The site on this target, a quercetin dioxygenase-like cupin family protein from Actinomycetes, poses a problem of mixed chemistry. It consists mostly of loops, where acids and an arginine lie among prolines, valines and a tryptophan. A binder has to cover nonpolar surface while finding partners for the charged groups it takes out of water.

Target sequence: MRVTETPNAVMTTYASPTQGSQELSVWRVEMKATAQGPVHVVDSEQVWTGLSGHARISLGTEELELKAGEALVLPAGVERQVTATEDFTAVVSGYGHAKVSVPGEDTDRGTPPWIS

Starting antibody Fv: VH: EVQLLESGGGLVQPGGSLRLSCAASGFTPDYARESWVRQAPGKGLEWVSSIINNSYTTYYADSVKGRFTISRDNSKNTLYLQMNSLRAEDTAVYYCARDNEWEPGDVSGLSVWGQGTTVTVSS VL: QAVLTQPASLSASPGASASLTCTLRSGISVGDYNIYWYQQKPGSPPQYLLRYYSDSYKQQGSGVPSRFSGSKDASANAGILLISGLQSEDEADYYCMISYRSSYVFGGGTKLTVL

Co-folded model of the target and the binder:
């Protein structure tokens, strides 16, 4: 397993293309209460499955909530931002070569290290 | 706090080559977009090239395509610009700069800049 | 045709406000871009001031006073840097930038004089 820390989260990669998959990546996200991830766009679908705690997810013009035992589909091409309202953990499944971009930018930021 | 330090500038004849380095002290975000930006004497800022830290995707201004190569050595936390076939119009202060993005969507543009290194192309 | 156009110079009095414009060329819309602003004083590298996309998606640079703010004028197709309460230390060159077609593109810069 590979662990990546950011100021807002700890990502644990369970499976990815560099670890032998062809299409999919699966990783765990851990966020402390009040942590707020960035506004971003992913060029492929992701499924977020809540394990513990609670997060608020802005998805386009919608505000969604994710808690333990629930799952949300985050479509390709829609802006999202995740905010932990409690200490929050989730498992995320997505495309192993996903490219991330941000609103107002014409270039992508590549594939995050916890996905690749 | 991250600091960027450029080196490798100098005087070179037209058609010559130079390799610029930008050493980063401290942590570089894995997906930061690192860039070279130049400024000719008395002129404005001109973007030259960028590399996305983890994907190795590279981008170049039309004025330098085919002559300049951006690269990175992650083990040394150092960004490079190989400049070949230099011309008088390449004379400038060359800055390295990057966003300070810890996660893919937390953009700050070119928020961290080095002090610059001077390249003079003269016969 | 330049992607971004800035006036070459602007003068304003201490204590007043200065409104610096960054106009996008026809065919691209200011509403679609983060507008980044940089200050540069002689002999120094540029310093990041702020980014503006919308009121809900913007960022102030670290240590940048709140009297610096960004906005957009959709009818003029322009990004705006507003500097209120002008001080003599605000005299500098100001550049706008956008990420455009896999490039960063800078405006030509505006020299702000505080008299």
């Amino acid at each position: 397993m590979r662990v990546t820390e950011t100021p807002n989260a700890v990502m644990t990669t369970y499976a990815s293309p560099t670890q032998g998959s062809q299409e999919l990546s699966v990783w765990r996200v851990e966020m402390k209460a009040t942590a707020q991830g960035p506004v971003h766009v992913v060029d492929s679908e992701q499924v977020w499955t809540g394990l513990s705690g609670h997060a608020r997810i802005s998805l386009g013009t919608e505000e969604l909530e994710l808690k333990a035992g629930e799952a949300l589909v985050l479509p390709a091409g829609v802006e999202r931002q995740v905010t932990a309202t409690e200490d929050f953990t989730a498992v995320v499944s997505g495309y192993g070569h996903a490219k991330v971009s941000v609103p107002g930018e014409d270039t992508d930021r590549g594939t995050p290290p916890w996905i690749s | 706090e991250v600091q960027l330090l450029e080196s490798g500038g100098g005087l070179v004849q037209p058609g010559g080559s130079l390799r610029l380095s930008c050493a980063a002290s401290g942590f570089t975000p894995d997906y930061a977009r690192e860039s070279w930006v130049r400024q000719a004497p008395g002129k404005g800022l001109e973007w030259v090239s960028s590399i996305i830290n983890n994907s190795y995707t590279t981008y170049y201004a039309d004025s330098v395509k085919g002559r300049f190569t951006i690269s990175r050595d992650n083990s040394k936390n150092t960004l490079y610009l190989q400049m070949n076939s230099l011309r008088a119009e390449d004379t400038a202060v060359y800055y390295c700069a990057r966003d300070n993005e810890w996660e893919p969507g937390d953009v700050s543009g070119l928020s961290v800049w080095g002090q610059g290194t001077t390249v003079t192309v003269s016969s | 045709q330049a992607v971004l156009t800035q006036p070459a110079s602007l003068s304003a009095s201490p204590g007043a406000s200065a409104s610096l414009t960054c106009t996008l060329r026809s065919g691209i819309s200011v509403g679609d871009y983060n507008i980044y602003w940089y200050q540069q004083k002689p002999g120094s590298p540029p310093q990041y001031l702020l980014r503006y996309y919308s009121d809900s998606y913007k960022q102030q640079g670290s240590g940048v006073p709140s009297r610096f703010s960004g906005s957009k004028d959709a009818s003029a197709n322009a990004g705006i840097l507003l500097i209120s309460g002008l001080q003599s230390e605000d005299e500098a060159d100001y550049y706008c930038m956008i990420s455009y077609r896999s490039s960063y593109v800078f405006g030509g810069g505006t020299k702000l004089t505080v008299l």

All structures and outcomes here are computed rather than measured, so real binding may differ. Numbering is sequential along each chain. Binder residues are labelled heavy or light, and each round is compared with the working design, the best so far.

## Round 1: heavy 103 and 106, light 36

Three substitutions, E to F at heavy position 103, D to M at heavy 106 and Y to N at light 36, give a large predicted loss. Beforehand, heavy E103 hydrogen-bonds to target T6, light Y36 hydrogen-bonds to target E105, and heavy D106 only grazes target P38. The variant cannot be placed reliably on the target, and the blame cannot be divided.

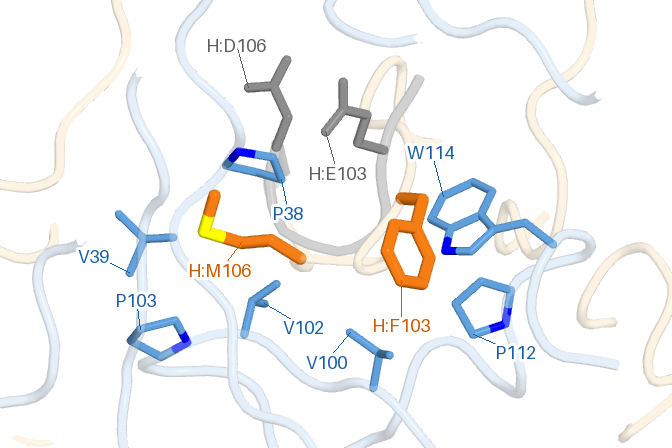
Heavy E103 to F and D106 to M, overlaid on the earlier pose near target P38, V100 and W114, with old side chains gray, new ones orange and target residues blue. The close-ups each come from a single predicted structure, whose polar contacts are dashed; the text counts only contacts that most of the models share.

## Round 2: heavy 99

D to Q at heavy position 99 is predicted to be deleterious. This CDR-H3 aspartate forms a salt bridge with target R109, which neutral glutamine cannot reproduce. That may explain the loss, though the new pose is uncertain.

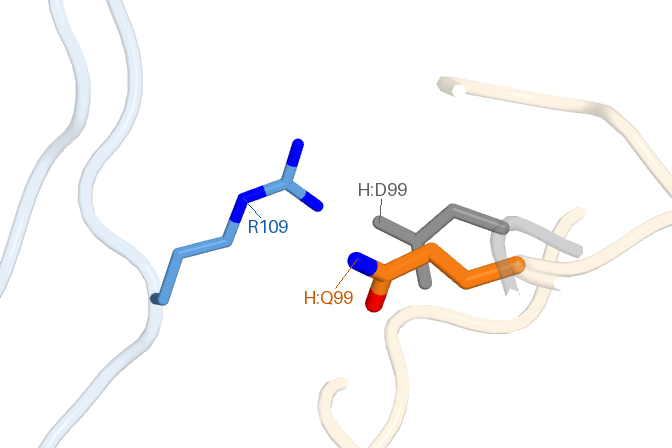
Heavy D99 to Q, overlaid on the earlier pose beside target R109.

## Round 3: light 36

With Y to L at light position 36, the variant is a poorer predicted binder. The CDR-L1 tyrosine both rests against target E105 and hydrogen-bonds to it. No dependable pose emerges with leucine, which is shorter and has no polar group to offer a carboxylate.

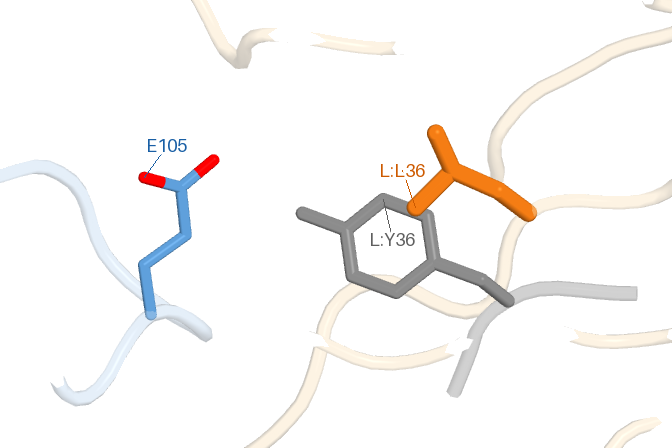
Light Y36 to L beside target E105.

## Round 4: heavy 108, light 99

S to N at heavy position 108 and S to D at light 99 bring a predicted gain, and both enter the working design. Heavy 108 has no persistent contact in either form. In CDR-L3, light S99 hydrogen-bonds to target E105, whereas aspartate bonds to target T107 and the backbone of D106 and T107. Carboxylates are good acceptors for backbone amides, which may outweigh the like charge of nearby target E105.

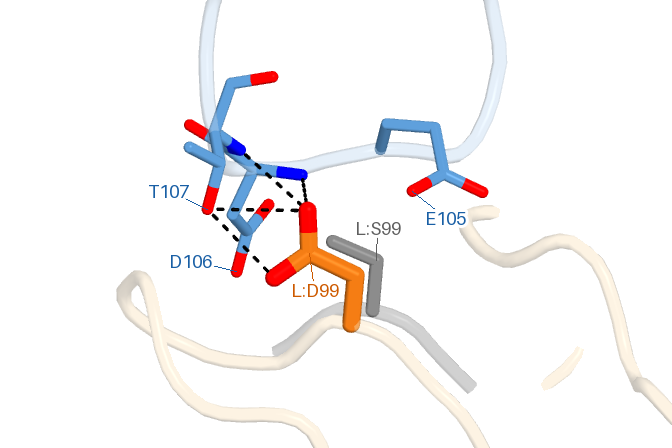
Light S99 to D with target E105, D106 and T107.

## Round 5: heavy 29 and 102

P to S at heavy position 29 with W to E at heavy 102 makes a better predicted binder, and both are carried forward. The tryptophan merely brushes target T6 and P7, while glutamate lies against P7. Heavy 29, in CDR-H1, makes no lasting contact before or after. These contacts do little to explain the gain.

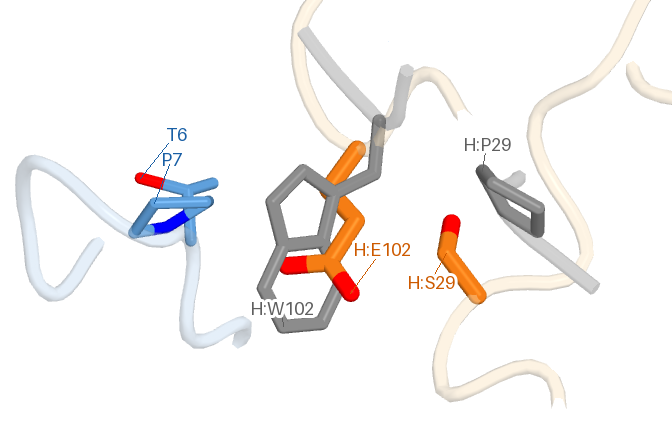
Heavy W102 to E and P29 to S with target T6 and P7.

## Round 6: light 104

Y to Q at light position 104 produces a predicted loss. The tyrosine only skims target E105 and R109, and glutamine has no regular contact. The effect may be indirect: heavy R33 leaves target T107 for a salt bridge with E105, and light N34 stops packing against target G104.

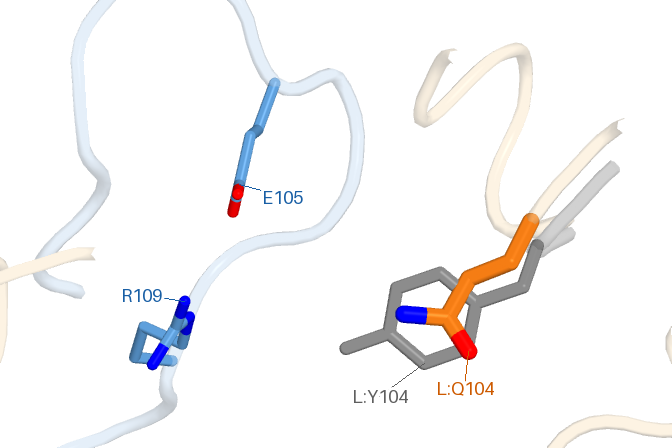
Light Y104 to Q with target E105 and R109.

## Round 7: heavy 103, light 36

Combining E to T at heavy position 103 with Y to N at light 36 is predicted to be strongly deleterious. Heavy E103 hydrogen-bonds to target T6 and the N8 backbone, and light Y36 to target E105. Neither replacement keeps a stable contact, plausibly because both are too short. Heavy E101 also loses its salt bridge with target R109.

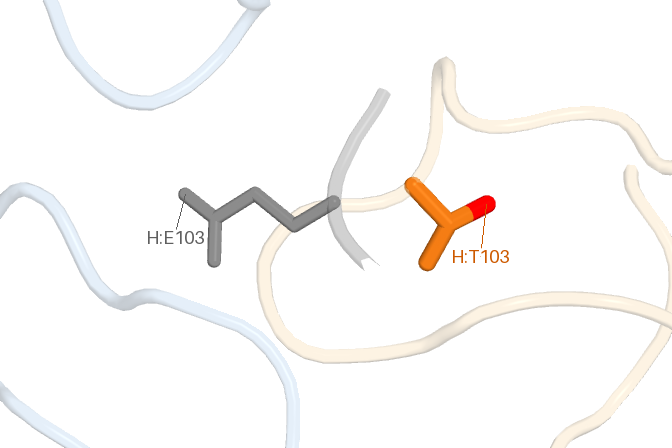
Heavy E103 to T, with the old binder overlaid on the new pose and no target residue near enough to draw.

## Round 8: heavy 54 and 103

A large predicted loss follows N to Q at heavy position 54 and E to N at heavy 103. In CDR-H2, heavy 54 trades a hydrogen bond to the target T111 backbone for packing against P113. Heavy N103 loses the glutamate's contacts with target T6, N8 and P38, again suggesting that polarity alone is insufficient.

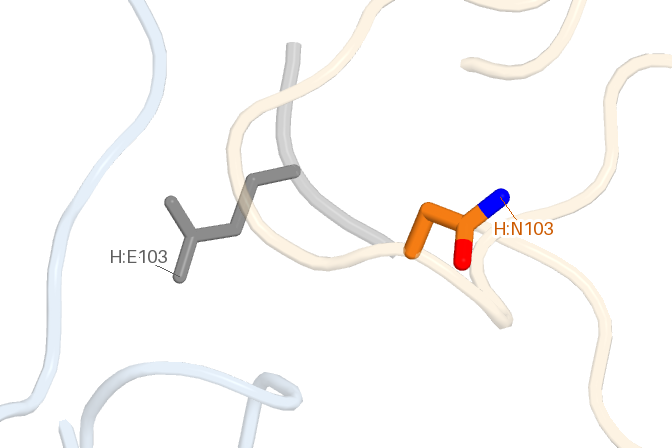
Heavy E103 to N, with the old binder overlaid on the new pose and no target residue in drawing range.

## Round 9: heavy 104, light 57

P to I at heavy position 104 and Y to D at light 57 yield a much poorer predicted binder. Heavy P104 sits against target V100 and W114, and light Y57, in CDR-L2, covers target P103. The variant has no trustworthy pose. Losing proline's constraint on the loop could be responsible, as could putting a charge against nonpolar surface.

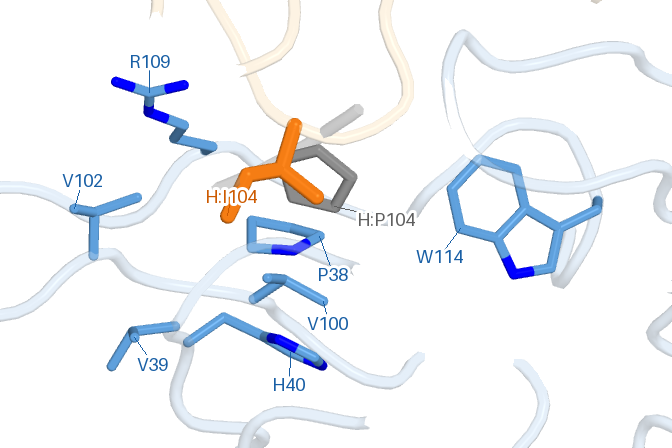
Heavy P104 to I among target residues including V100, V102 and W114.

## Round 10: light 99, 101 and 104

D to I at light position 99, R to Y at light 101 and Y to Q at light 104 cause a large predicted loss. Isoleucine still touches target E105 but loses the aspartate's hydrogen bonds to D106 and T107. Light 101 keeps its bond to target D106, made through its own backbone. The light 104 substitution is unfavorable alone, so isoleucine need not bear all the blame.

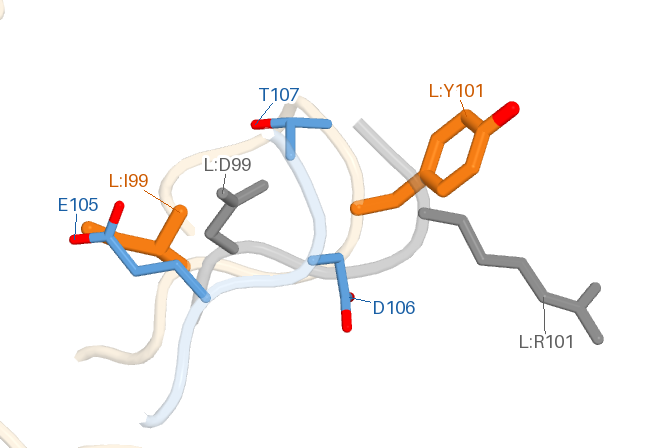
Light D99 to I and R101 to Y with target E105, D106 and T107.

## Round 11: heavy 102 and 104

Together, E to I at heavy position 102 and P to Q at heavy 104 are predicted to be neutral, leaving the working design unchanged. Their packing against target P7, V100 and W114 disappears. In possible compensation, the heavy Q104 backbone bonds to target N8 and heavy Y31 picks up target W114.

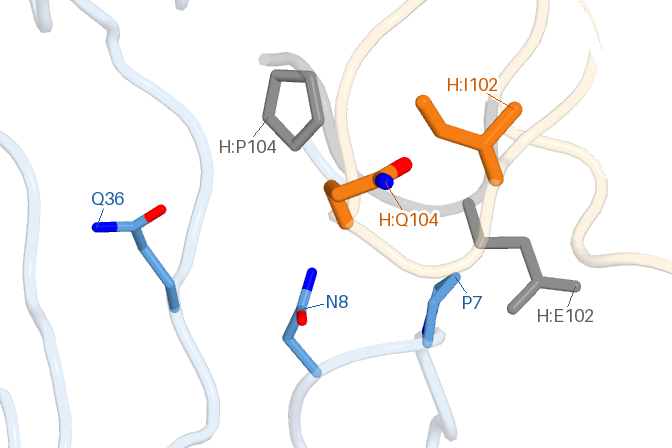
Heavy P104 to Q and E102 to I near target P7, N8 and Q36, with the old binder overlaid on the new pose.

## Round 12: heavy 103, light 32

The variant with E to R at heavy position 103 and D to S at light 32 is a far poorer predicted binder. Light 32 hardly reaches target G104 either way, while arginine loses the glutamate's hold on target T6, N8 and P38. Length alone seems insufficient, perhaps because an arginine side chain donates hydrogen bonds where an acceptor is needed.

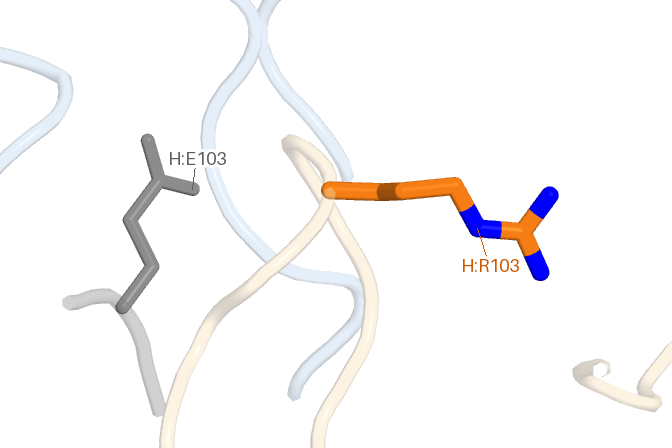
Heavy E103 to R, with the old binder overlaid on the new pose and no target residue close enough to show.

## Round 13: heavy 99, light 99

D to E at heavy position 99 plus D to H at light 99 is predicted to be highly deleterious. The longer heavy acid keeps its salt bridge with target R109 but approaches the like charge of E105. Histidine loses the hydrogen bonds to target D106 and T107, and heavy R33 and Y59 also release T107. A looser grip on this loop is a likely contributor.

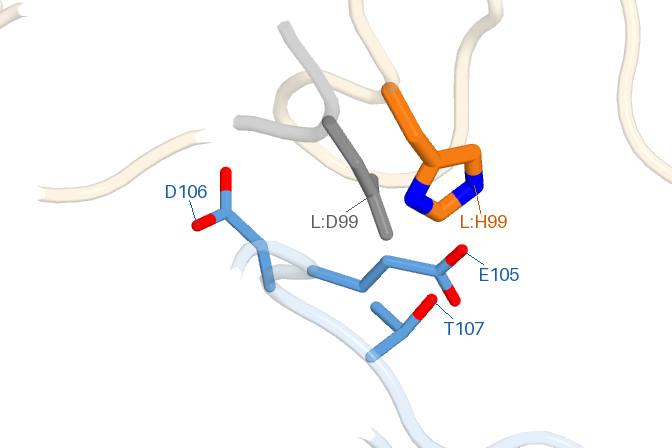
Light D99 to H with target E105, D106 and T107.

## Round 14: light 33, 36 and 100

Y to G at light position 33, Y to S at light 36 and Y to V at light 100 lead to a large predicted loss. Light Y33 and Y36 supply packing and hydrogen bonds to target D106 and E105 respectively, while light Y100 is marginal. The smaller residues probably leave these acids without partners, but the pose is too uncertain to tell.

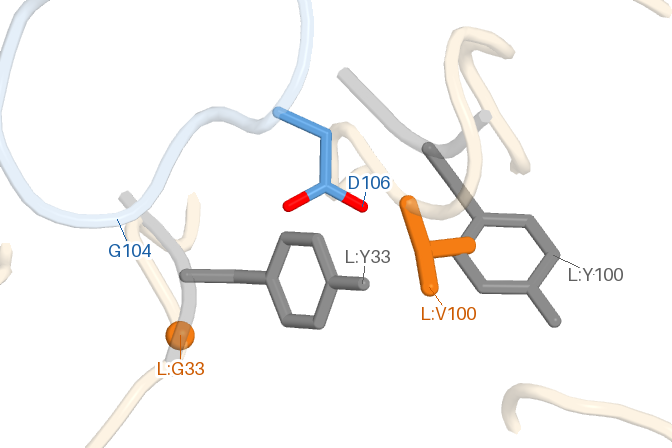
Light Y33 to G and Y100 to V with target G104 and D106.

## Round 15: heavy 102

E to W at heavy position 102 is predicted to be beneficial and is kept. Glutamate touches only target P7, whereas tryptophan now lies against T6, P38, H40, V100, R109 and W114, and its backbone bonds to N8. The broad ring appears to suit this largely nonpolar patch. Heavy T28 gains contacts with target E5, T6 and P7, although heavy E101 loses its salt bridge with target R109.

This design differs from that of round 4 only by heavy S29. The gain in round 5 therefore probably came from the serine, which may let the loops settle differently.

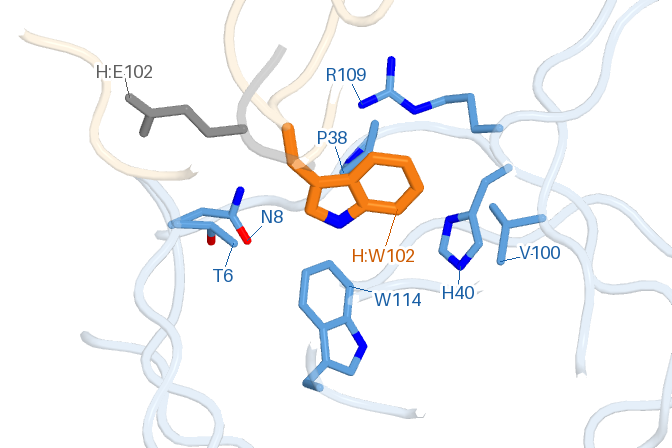
Heavy E102 to W among target T6, N8, P38, H40, V100, R109 and W114.

## Round 16: heavy 101 and 107, light 32

E to F at heavy position 101, V to P at heavy 107 and D to K at light 32 deliver a predicted gain, and all are retained. Heavy 101 moves from target P7 to R109, a suitable partner for an aromatic ring. Proline keeps only the valine's contact with target V102. Light 32, previously just grazing target G104, forms a salt bridge with target D106. Meanwhile, heavy D106 replaces heavy D99 as the charge partner of target R109. No single substitution can be credited.

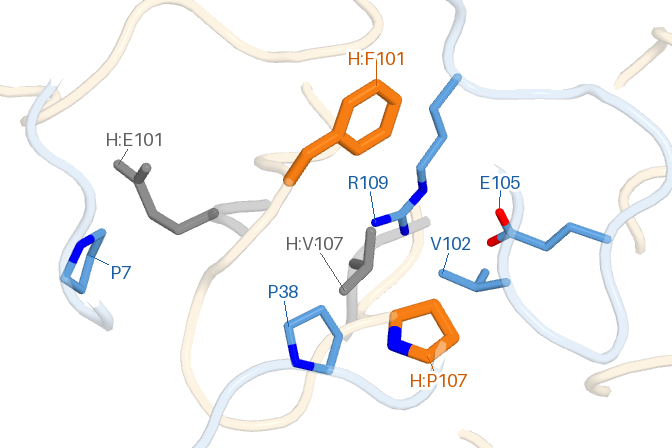
Heavy V107 to P and E101 to F with target P7, P38, V102, E105 and R109.

## What the predictions favor

The round 16 design is the best overall, and a far better predicted binder than the start.

Final sequence: VH: EVQLLESGGGLVQPGGSLRLSCAASGFTSDYARESWVRQAPGKGLEWVSSIINNSYTTYYADSVKGRFTISRDNSKNTLYLQMNSLRAEDTAVYYCARDNFWEPGDPNGLSVWGQGTTVTVSS VL: QAVLTQPASLSASPGASASLTCTLRSGISVGKYNIYWYQQKPGSPPQYLLRYYSDSYKQQGSGVPSRFSGSKDASANAGILLISGLQSEDEADYYCMIDYRSSYVFGGGTKLTVL

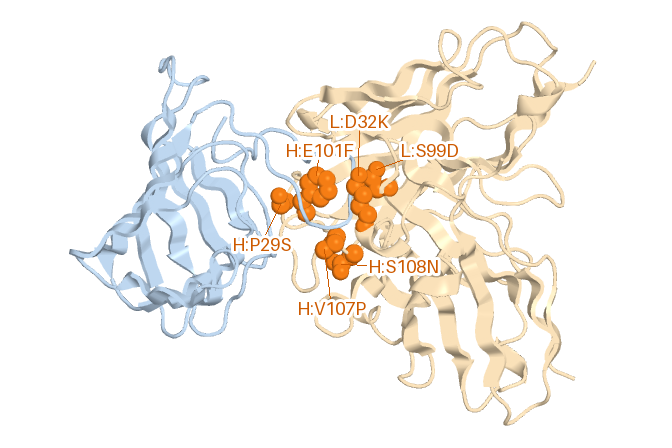
The whole final complex, with the target pale blue, the binder pale orange and side chains that differ from the start as orange spheres.

Along the target loop from E105 to T107, the predictions favor hydrogen-bonding partners: tyrosines at light 33 and 36, aspartate at light 99 and arginine at heavy 33, with lysine at light 32 supplying an opposite charge. Light N34 and Y57 hold the adjoining target P103.

For the patch around target P38, V100 and W114, they favor tryptophan at heavy 102, with serine at heavy 29 helping indirectly. Target R109 is met by aromatics, heavy Y31 and F101, and by an acid. Aspartate remains the best residue tried at heavy 99, and glutamate at heavy 103, although neither retains its earlier polar bonds in the final pose.

The predictions argue against leucine at light 36 and glutamine at heavy 99 or light 104, each deleterious alone. With less certainty, because the substitutions come in groups, they also discourage replacing heavy E103 or light D99, or shrinking the light-chain tyrosines that face the target.